Mutations in a nanobody directed at aminoglycoside-2''-adenylyltransferase

The target is bacterial aminoglycoside-2''-adenylyltransferase: MRTDIDNWMPITVSRIYEVFSEIPISWCIAGGWALDLHLGNKSRQHSDIDVIIIRKDQLVAYQFLKRDWTLYKAKDGKLMIWEEGEFLNSTNDVWVSKNNNSPWAFQIMLIDSEESCWIYKREKSIKRAINEIFLRTPEGIPYLKPEVQLLYKAGSSQVREKDYNDFQTILPILSLEEKEWLKLSLKQQFPEGHAWVKYLN

The starting nanobody, numbered sequentially along the chain like the target, is: QVQLVETGGGLVQPGGSLRLSCTASGFTFSGFLMTWYRQAPGKQRELVAVINNDGSSINYTDSVRGRFTISRDNTKNMVYLQMNSLKPEDTAVYYCNVRGYFSWGQGTQVTVSS

Predicted starting complex, target first:
């Protein structure tokens, strides 16, 4: 069990691509790095790096990563070893380090799916085909579409100042379709209103 | 391999005009949104203008709105920035960019001075 939640030395986007390039399942960069990939510019320092894996594919990811990495399931503010053969039904976050004494290198976010659709856990009426929620750089690095990443940031129980700043930074390059999707999604999750909706016109 | 080459910069007086060009190669240009950034001496690189893959959606940073016009030609793999009513504050190296491309080229220098 580890409790060193601030002990991050994140690996680079390029290193993530090297690690995951041959994995036989869908994956993508998420978080603040997904937004910076969409910008083509590093907009701020990032304290971590996130990778999305579909929950049903988790054991393939485990077998692929276990040779070089130690995987920890995040539960109740604690990081416990993910045991071989253990299927994570309710855990959403897996933290990864080189070994038991190493800083955290990257995080895996497990997302839910039904019949090839991604299901947004915080409002399950929001769903999209999995092949429609990511983009690729010209070099082929997959990343979460900006409107989906922004939904995760806006829909959090704690919207941080950096999340608002990320939103304002990316807003000029969102298409009308991306803005409309995010606006409708926020109205579904927050029928009483959300502060970001006024910027999505 | 992705390659973006900027041209058209120069020295111009306040109120003058310049047209920047960016030649893209190494990827399917028509599938990607393109941006212009600029970096003034001692400052961080900032977004200037954005154009989506077919030109139907365009945005500008507030300081250039109404003065600069971004356009693209998907048959020639070119993106352009027409800069009118130039001010000393527009002095910078200008770069075009595409998502995931953090290896900025040489850029093209724009200098606005009397």
């Amino acid at each position: 069990m580890r409790t060193d939640i601030d002990n991050w030395m994140p690996i680079t986007v390029s290193r993530i691509y090297e690690v995951f390039s041959e994995i036989p399942i869908s994956w993508c960069i998420a978080g603040g790095w997904a937004l910076d990939l969409h910008l083509g510019n590093k907009s701020r320092q990032h304290s971590d790096i996130d990778v999305i894996i579909i929950r049903k594919d988790q054991l393939v990811a485990y077998q692929f990563l276990k040779r070089d990495w130690t995987l920890y399931k995040a539960k109740d503010g604690k990081l416990m070893i993910w045991e071989e053969g253990e299927f994570l039904n309710s855990t959403n976050d897996v933290w990864v380090s080189k070994n038991n004494n190493s800083p955290w290198a990257f995080q895996i976010m497990l997302i839910d799916s039904e019949e090839s659709c991604w299901i947004y856990k915080r409002e399950k009426s929001i769903k999209r085909a999995i092949n429609e929620i990511f983009l690729r750089t010209p070099e082929g690095i997959p990343y979460l579409k900006p409107e989906v990443q922004l939904l995760y940031k806006a829909g959090s129980s704690q919207v941080r100042e950096k999340d608002y700043n990320d939103f304002q930074t990316i807003l000029p390059i969102l298409s009308l379709e991306e803005k409309e999707w995010l606006k409708l999604s926020l109205k579904q999750q927050f029928p009483e209103g959300h502060a970001w909706v006024k910027y999505l016109n | 391999q992705v390659q973006l080459v900027e041209t058209g910069g120069g020295l111009v007086q306040p109120g003058g005009s310049l047209r920047l060009s960016c030649t893209a190669s190494g990827f399917t240009f028509s599938g990607f949104l393109m941006t212009w950034y600029r970096q003034a001496p001692g400052k961080q690189r900032e977004l200037v203008a954005v154009i989506n893959n077919d030109g139907s959606s365009i945005n500008y940073t507030d300081s250039v709105r109404g003065r600069f016009t971004i356009s693209r030609d998907n048959t020639k793999n070119m993106v352009y920035l027409q800069m009118n009513s130039l001010k000393p504050e527009d002095t910078a190296v200008y770069y075009c960019n595409v998502r995931g491309y953090f290896s900025w080229g040489q850029g093209t220098q724009v200098t606005v001075s009397s």

Every structure here is computed, and each mutation's effect is inferred from the modelled interface rather than measured.

1. The first mutant is F32->I + G100->L. In the starting binder, F32 of CDR1 lies against target T137 and P138, while G100 of CDR3 makes a backbone-to-backbone hydrogen bond with target L37. The pair is predicted to impair binding severely, and the starting design remains the incumbent, the best so far. No reliable binding pose emerges. Leucine may crowd the close backbone approach, or isoleucine may cover the proline less well than a ring; the two effects cannot be separated.

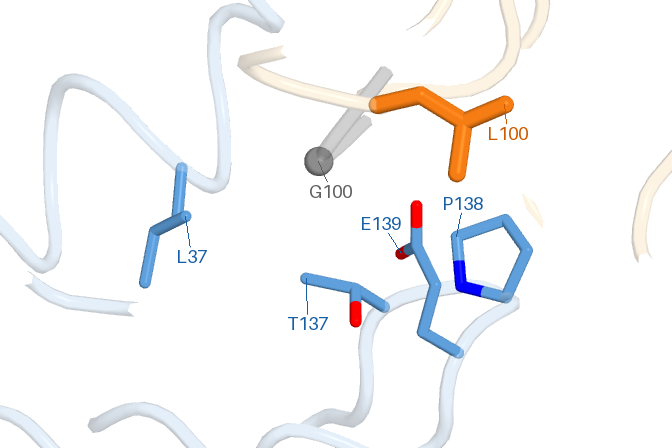
G100->L near target L37, T137, P138 and E139, with the old side chain gray, the new one orange and target residues blue. The close-ups each come from a single predicted structure, whose polar contacts are dashed; the discussion ignores those that don't recur across predictions.

2. F32->Y + N53->D alters the same ring over target T137 and P138, along with a CDR2 asparagine that has no consistent target contact. The calculation favors this mutant, which becomes the incumbent. Y32 keeps the phenylalanine's contacts, D53 stays clear of the target, and binder N59 stops packing against target P172 while still hydrogen bonding to its backbone. Tyrosine preserves a flat face suited to proline, but the contacts do not explain the gain or assign it to either mutation.

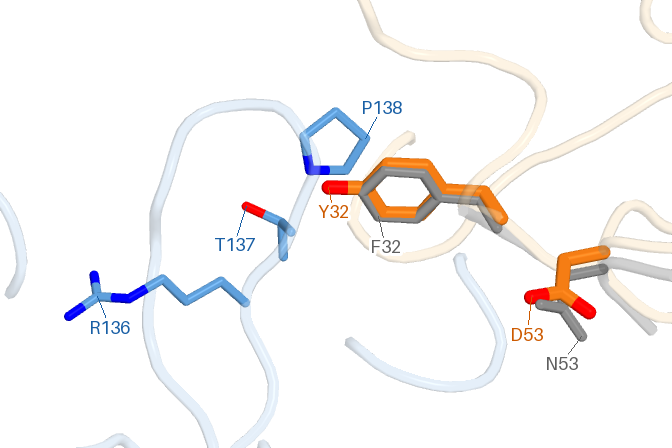
F32->Y + N53->D, with target R136, T137 and P138.

3. R99->E replaces a CDR3 arginine that rests against target H38 and Y143 and hydrogen bonds to both Y143 and the backbone of target R136. Affinity is expected to fall sharply, so R99 stays. The mutant cannot be placed on the target with confidence. Glutamate is shorter, oppositely charged and unable to donate hydrogen bonds, so it probably cannot reproduce the arginine's reach or bonding.

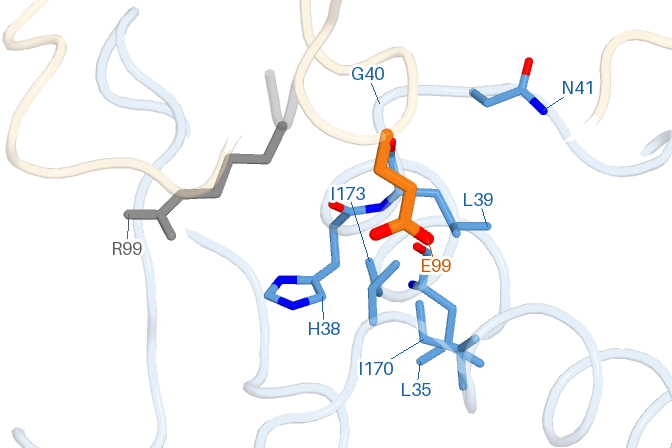
R99->E laid onto the earlier design's pose, with target L35, H38, L39, G40, N41, I170 and I173.

4. In L33->T + R99->N, a CDR1 leucine that only grazes target I173 changes together with the arginine linking target H38, R136 and Y143. The calculation strongly disfavors the combination, and the incumbent stands. The binding mode becomes uncertain. Asparagine can donate hydrogen bonds but is likely too short to span this site, although the smaller, more polar threonine may also contribute.

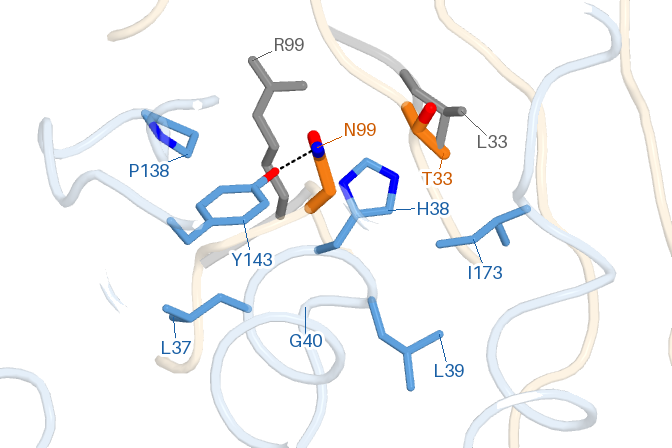
L33->T + R99->N, with target L37, H38, L39, G40, P138, Y143 and I173.

5. Y32->W + Y101->F exchanges aromatic residues: binder Y32 covers target T137 and P138, and Y101 of CDR3 brushes target G40. Much weaker binding is predicted, and neither mutation is kept. There is no dependable pose to inspect. The larger indole may fit poorly over the proline, or the hydroxyl of Y101 may matter more than its light contact suggests.

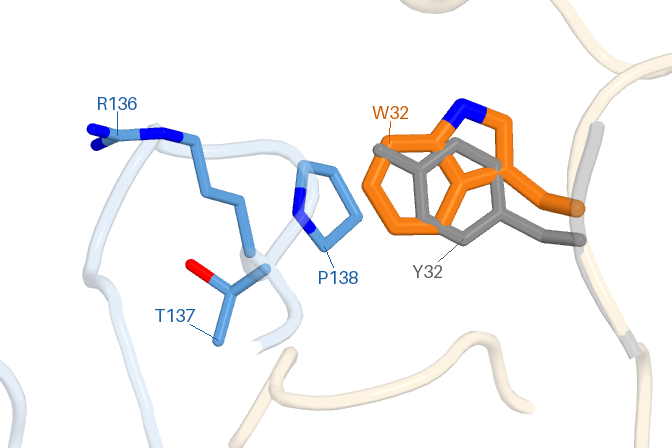
Y32->W beside target R136, T137 and P138.

6. N59->W + R99->D removes the hydrogen bond from CDR2 to the backbone of target P172, as well as the arginine at target H38, R136 and Y143. This mutant is expected to reduce affinity greatly and is set aside. It yields no credible complex. A short acid is probably no better a substitute for arginine than glutamate is, which leaves the effect of tryptophan at 59 unknown.

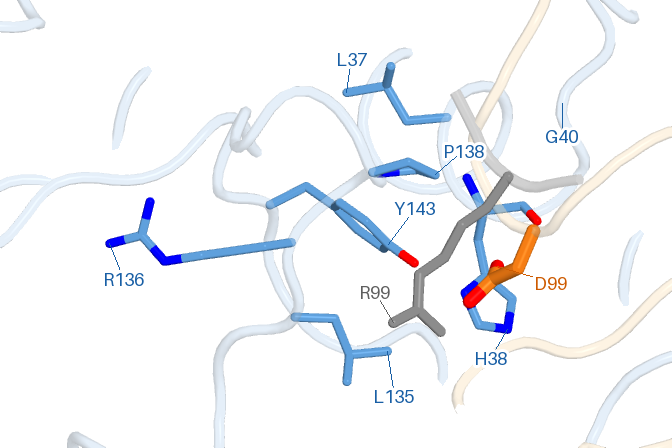
R99->D placed on the earlier design's pose, among target L37, H38, G40, L135, R136, P138 and Y143.

7. T28->I changes a single CDR1 residue that makes no lasting contact with the target. It is heavily disfavored by the calculation, and the incumbent is unchanged. The mutant has no well-defined pose, a result the contacts do not explain. Replacing a hydroxyl with a hydrophobic group might affect the shape of CDR1, but that is conjecture.

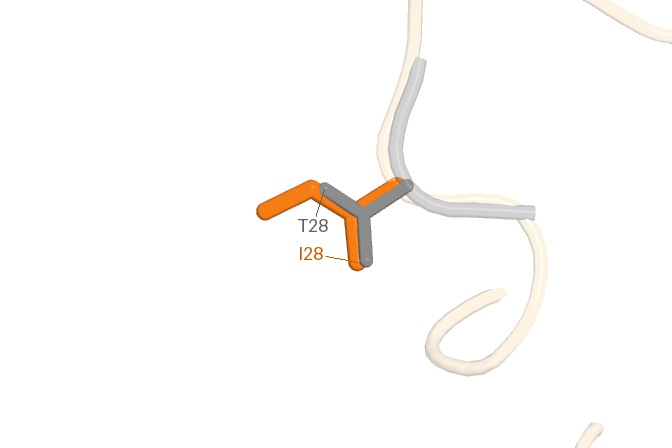
T28->I, with no target residue close enough to be drawn.

8. T28->I + N52->W combines that mutation with one in CDR2, where the asparagine likewise has no steady partner on the target. Together they are predicted to improve binding, and both pass into the new incumbent. I28 remains away from the target, but W52 lies against the target loop residues I173, L174 and S175. Comparison with mutant 7 isolates the tryptophan as the helpful change. Its broad ring probably covers a largely nonpolar surface that asparagine could not reach.

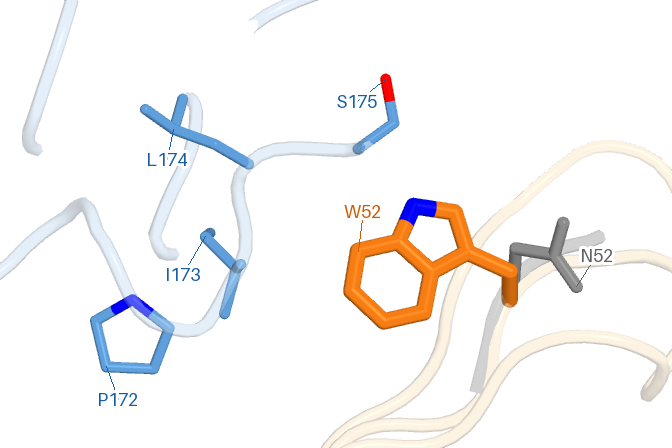
N52->W with target P172, I173, L174 and S175.

9. R99->F + Y101->W places larger rings in CDR3, where the arginine engages target H38, R136 and Y143 and the tyrosine now lightly contacts target E139. A large loss of affinity is expected, so both old residues are retained. No trustworthy pose is found. Phenylalanine could in principle pack against histidine and tyrosine, but its side chain offers none of the arginine's hydrogen bonds. The added bulk at 101 may also interfere.

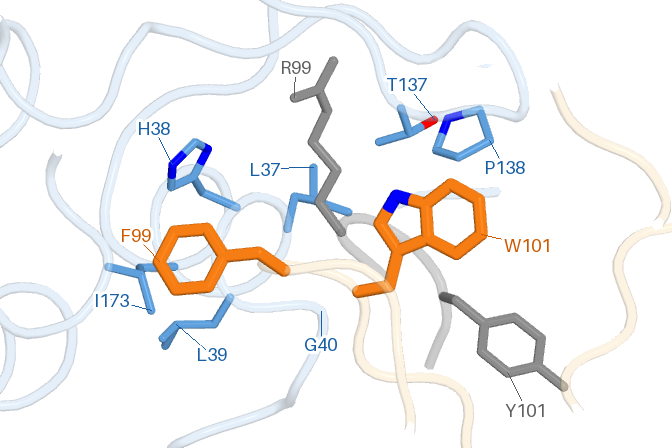
R99->F + Y101->W laid onto the earlier design's pose, with target L37, H38, L39, G40, T137, P138 and I173.

10. F27->L + N59->Y touches separate parts of the site: binder F27 sits against target P138, and binder N59 hydrogen bonds to the backbone of target P172. The calculation ranks the mutant far below the incumbent, which stays. Its placement on the target is unresolved. Losing an aromatic face at the proline and swapping a compact amide for a bulky ring are both plausible causes.

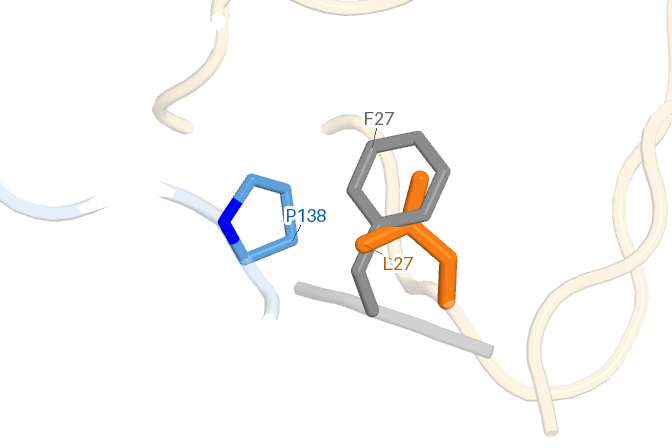
F27->L next to target P138.

11. W52->S puts a small polar residue in place of the ring covering target I173, L174 and S175. Binding is predicted to suffer badly, and W52 is kept. The complex can no longer be modelled with confidence. Serine presumably leaves the loop uncovered and, as in mutant 7, leaves binder I28 without the tryptophan that appears to compensate for it.

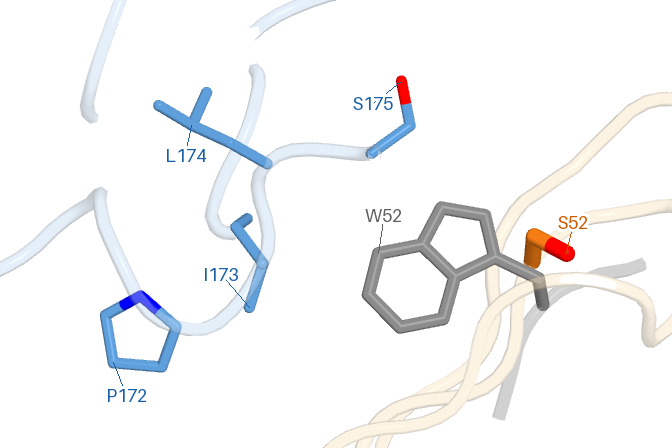
W52->S with target P172, I173, L174 and S175.

12. I58->T alters a CDR2 residue with no persistent target contact. The mutation is expected to enhance affinity, and this mutant takes over as the incumbent. T58 makes no steady contact either, so the interface offers no direct explanation. Threonine keeps the branched shape of isoleucine while being more polar, which may suit an exposed position beside binder N59.

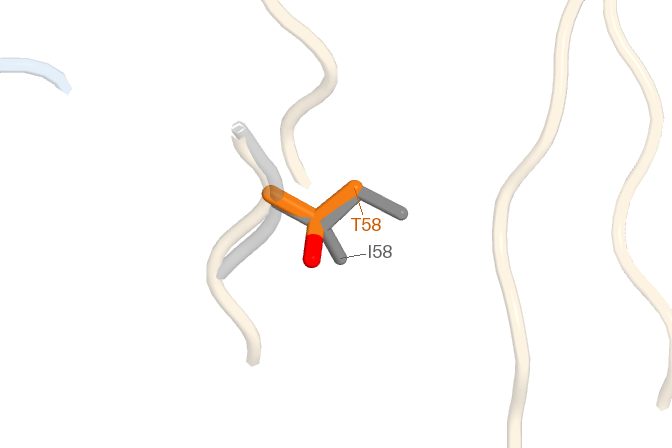
I58->T, with no target residue near enough to appear.

13. G100->N adds a side chain where the binder's backbone hydrogen bonds to that of target L37. The calculation disfavors it by a wide margin, and glycine stays. N100 instead contacts target P138 and E139, hydrogen bonding to the latter, while binder Y101 moves against target W33, L37 and G40. The L37 backbone bond disappears, as do the bonds from binder N97 and R99 to the backbones of target L39 and R136, and the contact of binder F102 with target D36. CDR3 seems to rearrange to accommodate a side chain, which would also fit the result with leucine in mutant 1.

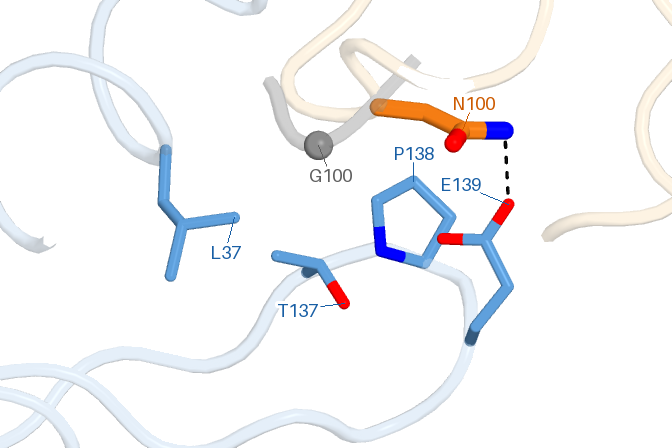
G100->N with target L37, T137, P138 and E139.

14. The next mutant is Y32->Q + F102->Y. In the incumbent, Y32 rests on target P138, and F102 of CDR3 nestles against target D36, L37, G40 and N41. These mutations are predicted to impair binding greatly and are not carried forward. Q32 scarcely reaches P138, and Y102 leaves its site, merely skimming target S14. Binder V2 also loses P138, and binder N97 and R99 lose their bonds to the target backbone at L39 and R136. The binder appears displaced, perhaps by an ill-fitting hydroxyl at 102, the missing ring at 32, or both.

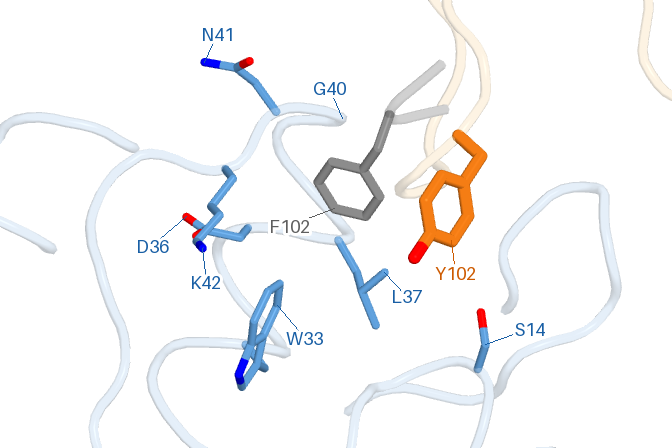
F102->Y with target S14, W33, D36, L37, G40, N41 and K42.

15. Y32->F + W52->T restores the original ring over target P138 and replaces the tryptophan on target I173, L174 and S175. Expected affinity drops steeply, leaving the incumbent in place. F32 lies against target T137 and P138, as it did at the start, whereas T52 has no stable contact. The uncovered loop is the likelier cause, in agreement with the serine mutant, though the two mutations are not separated here.

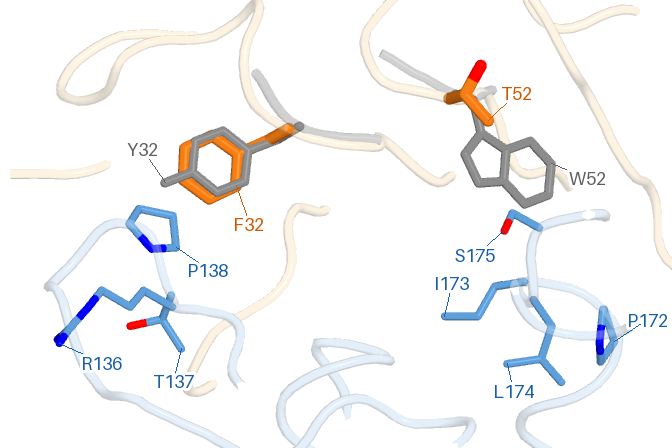
Y32->F + W52->T, with target R136, T137, P138, P172, I173, L174 and S175.

16. N97->D + R99->V changes a CDR3 asparagine that contacts target G40 and hydrogen bonds to the backbones of target L39 and G40, plus the arginine at target H38, R136 and Y143. The pair is strongly disfavored by the calculation, and neither is adopted. No convincing pose results. Aspartate lacks the amide's hydrogen bond donor, and valine is short and nonpolar, so either could undo the bonding to the target backbone.

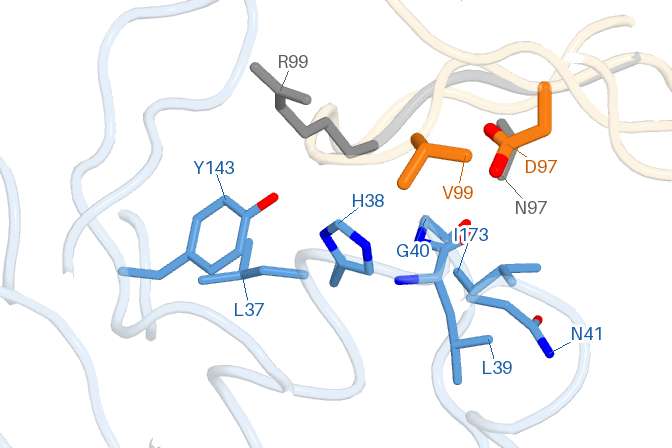
N97->D + R99->V set on the earlier design's pose, with target L37, H38, L39, G40, N41, Y143 and I173.

17. F102->I substitutes a branched aliphatic side chain for the ring against target D36, L37, G40 and N41. It is predicted to weaken binding considerably, so F102 remains. I102 keeps those neighbors and adds target W33 and K42; binder Y32 gains a hydrogen bond to the backbone of target T137, and binder Y101 settles against target E139. However, binder N97 loses its bond to target L39 and its packing on target G40, and binder R99 no longer packs against target Y143. The flat ring probably seats CDR3 in a way that these additional contacts cannot make up for.

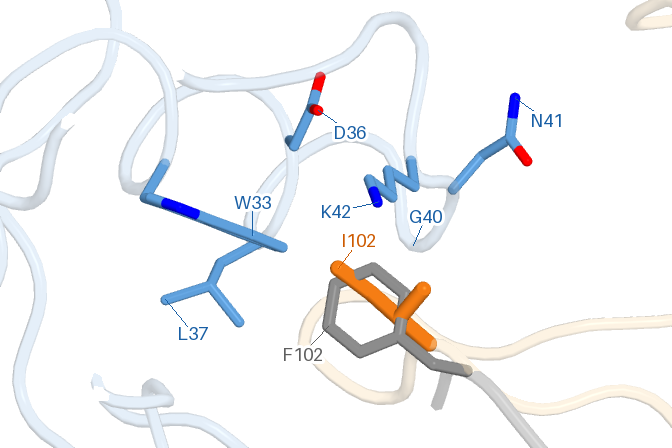
F102->I with target W33, D36, L37, G40, N41 and K42.

The best design overall is mutant 12, carrying T28->I + F32->Y + N52->W + N53->D + I58->T. It has a confidently modelled interface and is predicted to bind far better than the starting nanobody.

Its sequence is: QVQLVETGGGLVQPGGSLRLSCTASGFIFSGYLMTWYRQAPGKQRELVAVIWDDGSSTNYTDSVRGRFTISRDNTKNMVYLQMNSLKPEDTAVYYCNVRGYFSWGQGTQVTVSS

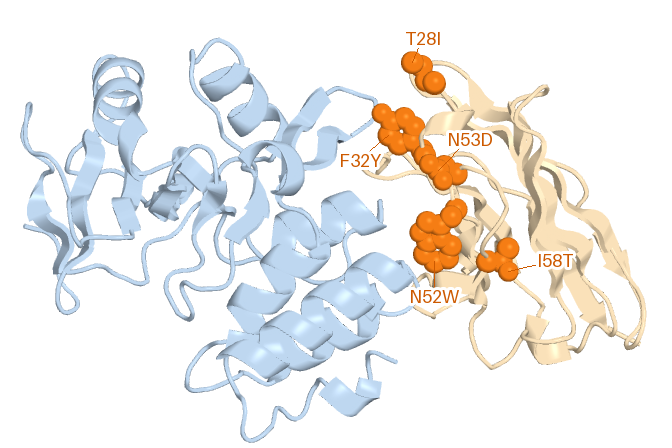
The whole final complex, with the target pale blue, the binder pale orange and side chains that differ from the start as orange spheres.

The predictions favor a binder whose CDR3 fits closely against the target's helix end and following loop, from D36 to N41. That calls for an amide at binder 97 to bond with the target backbone, glycine at 100 to approach target L37, and phenylalanine at 102, with framework Y37 and W104 supporting the contact at target N41. Binder 99 appears to need arginine, a long hydrogen bond donor that reaches target H38, R136 and Y143; every mutant replacing it fares much worse, although only glutamate is tested alone.

On either side, the calculation favors nonpolar cover. Target P138 is met by binder V2, F27, Y32 and V98, with a tyrosine or phenylalanine ring suiting 32. The target loop from P172 to S175 is met by binder L47, V50 and a large aromatic at 52, while N59 bonds to its backbone. Away from the target, threonine is preferred to isoleucine at binder 58, and I28 is favored only in company with W52. The changes to avoid, on these predictions, are shorter or acidic residues at 99, a side chain at 100, small polar residues at 52, and substitutions at 102 that cost CDR3 its hydrogen bonds to the target backbone, even when they add contacts elsewhere.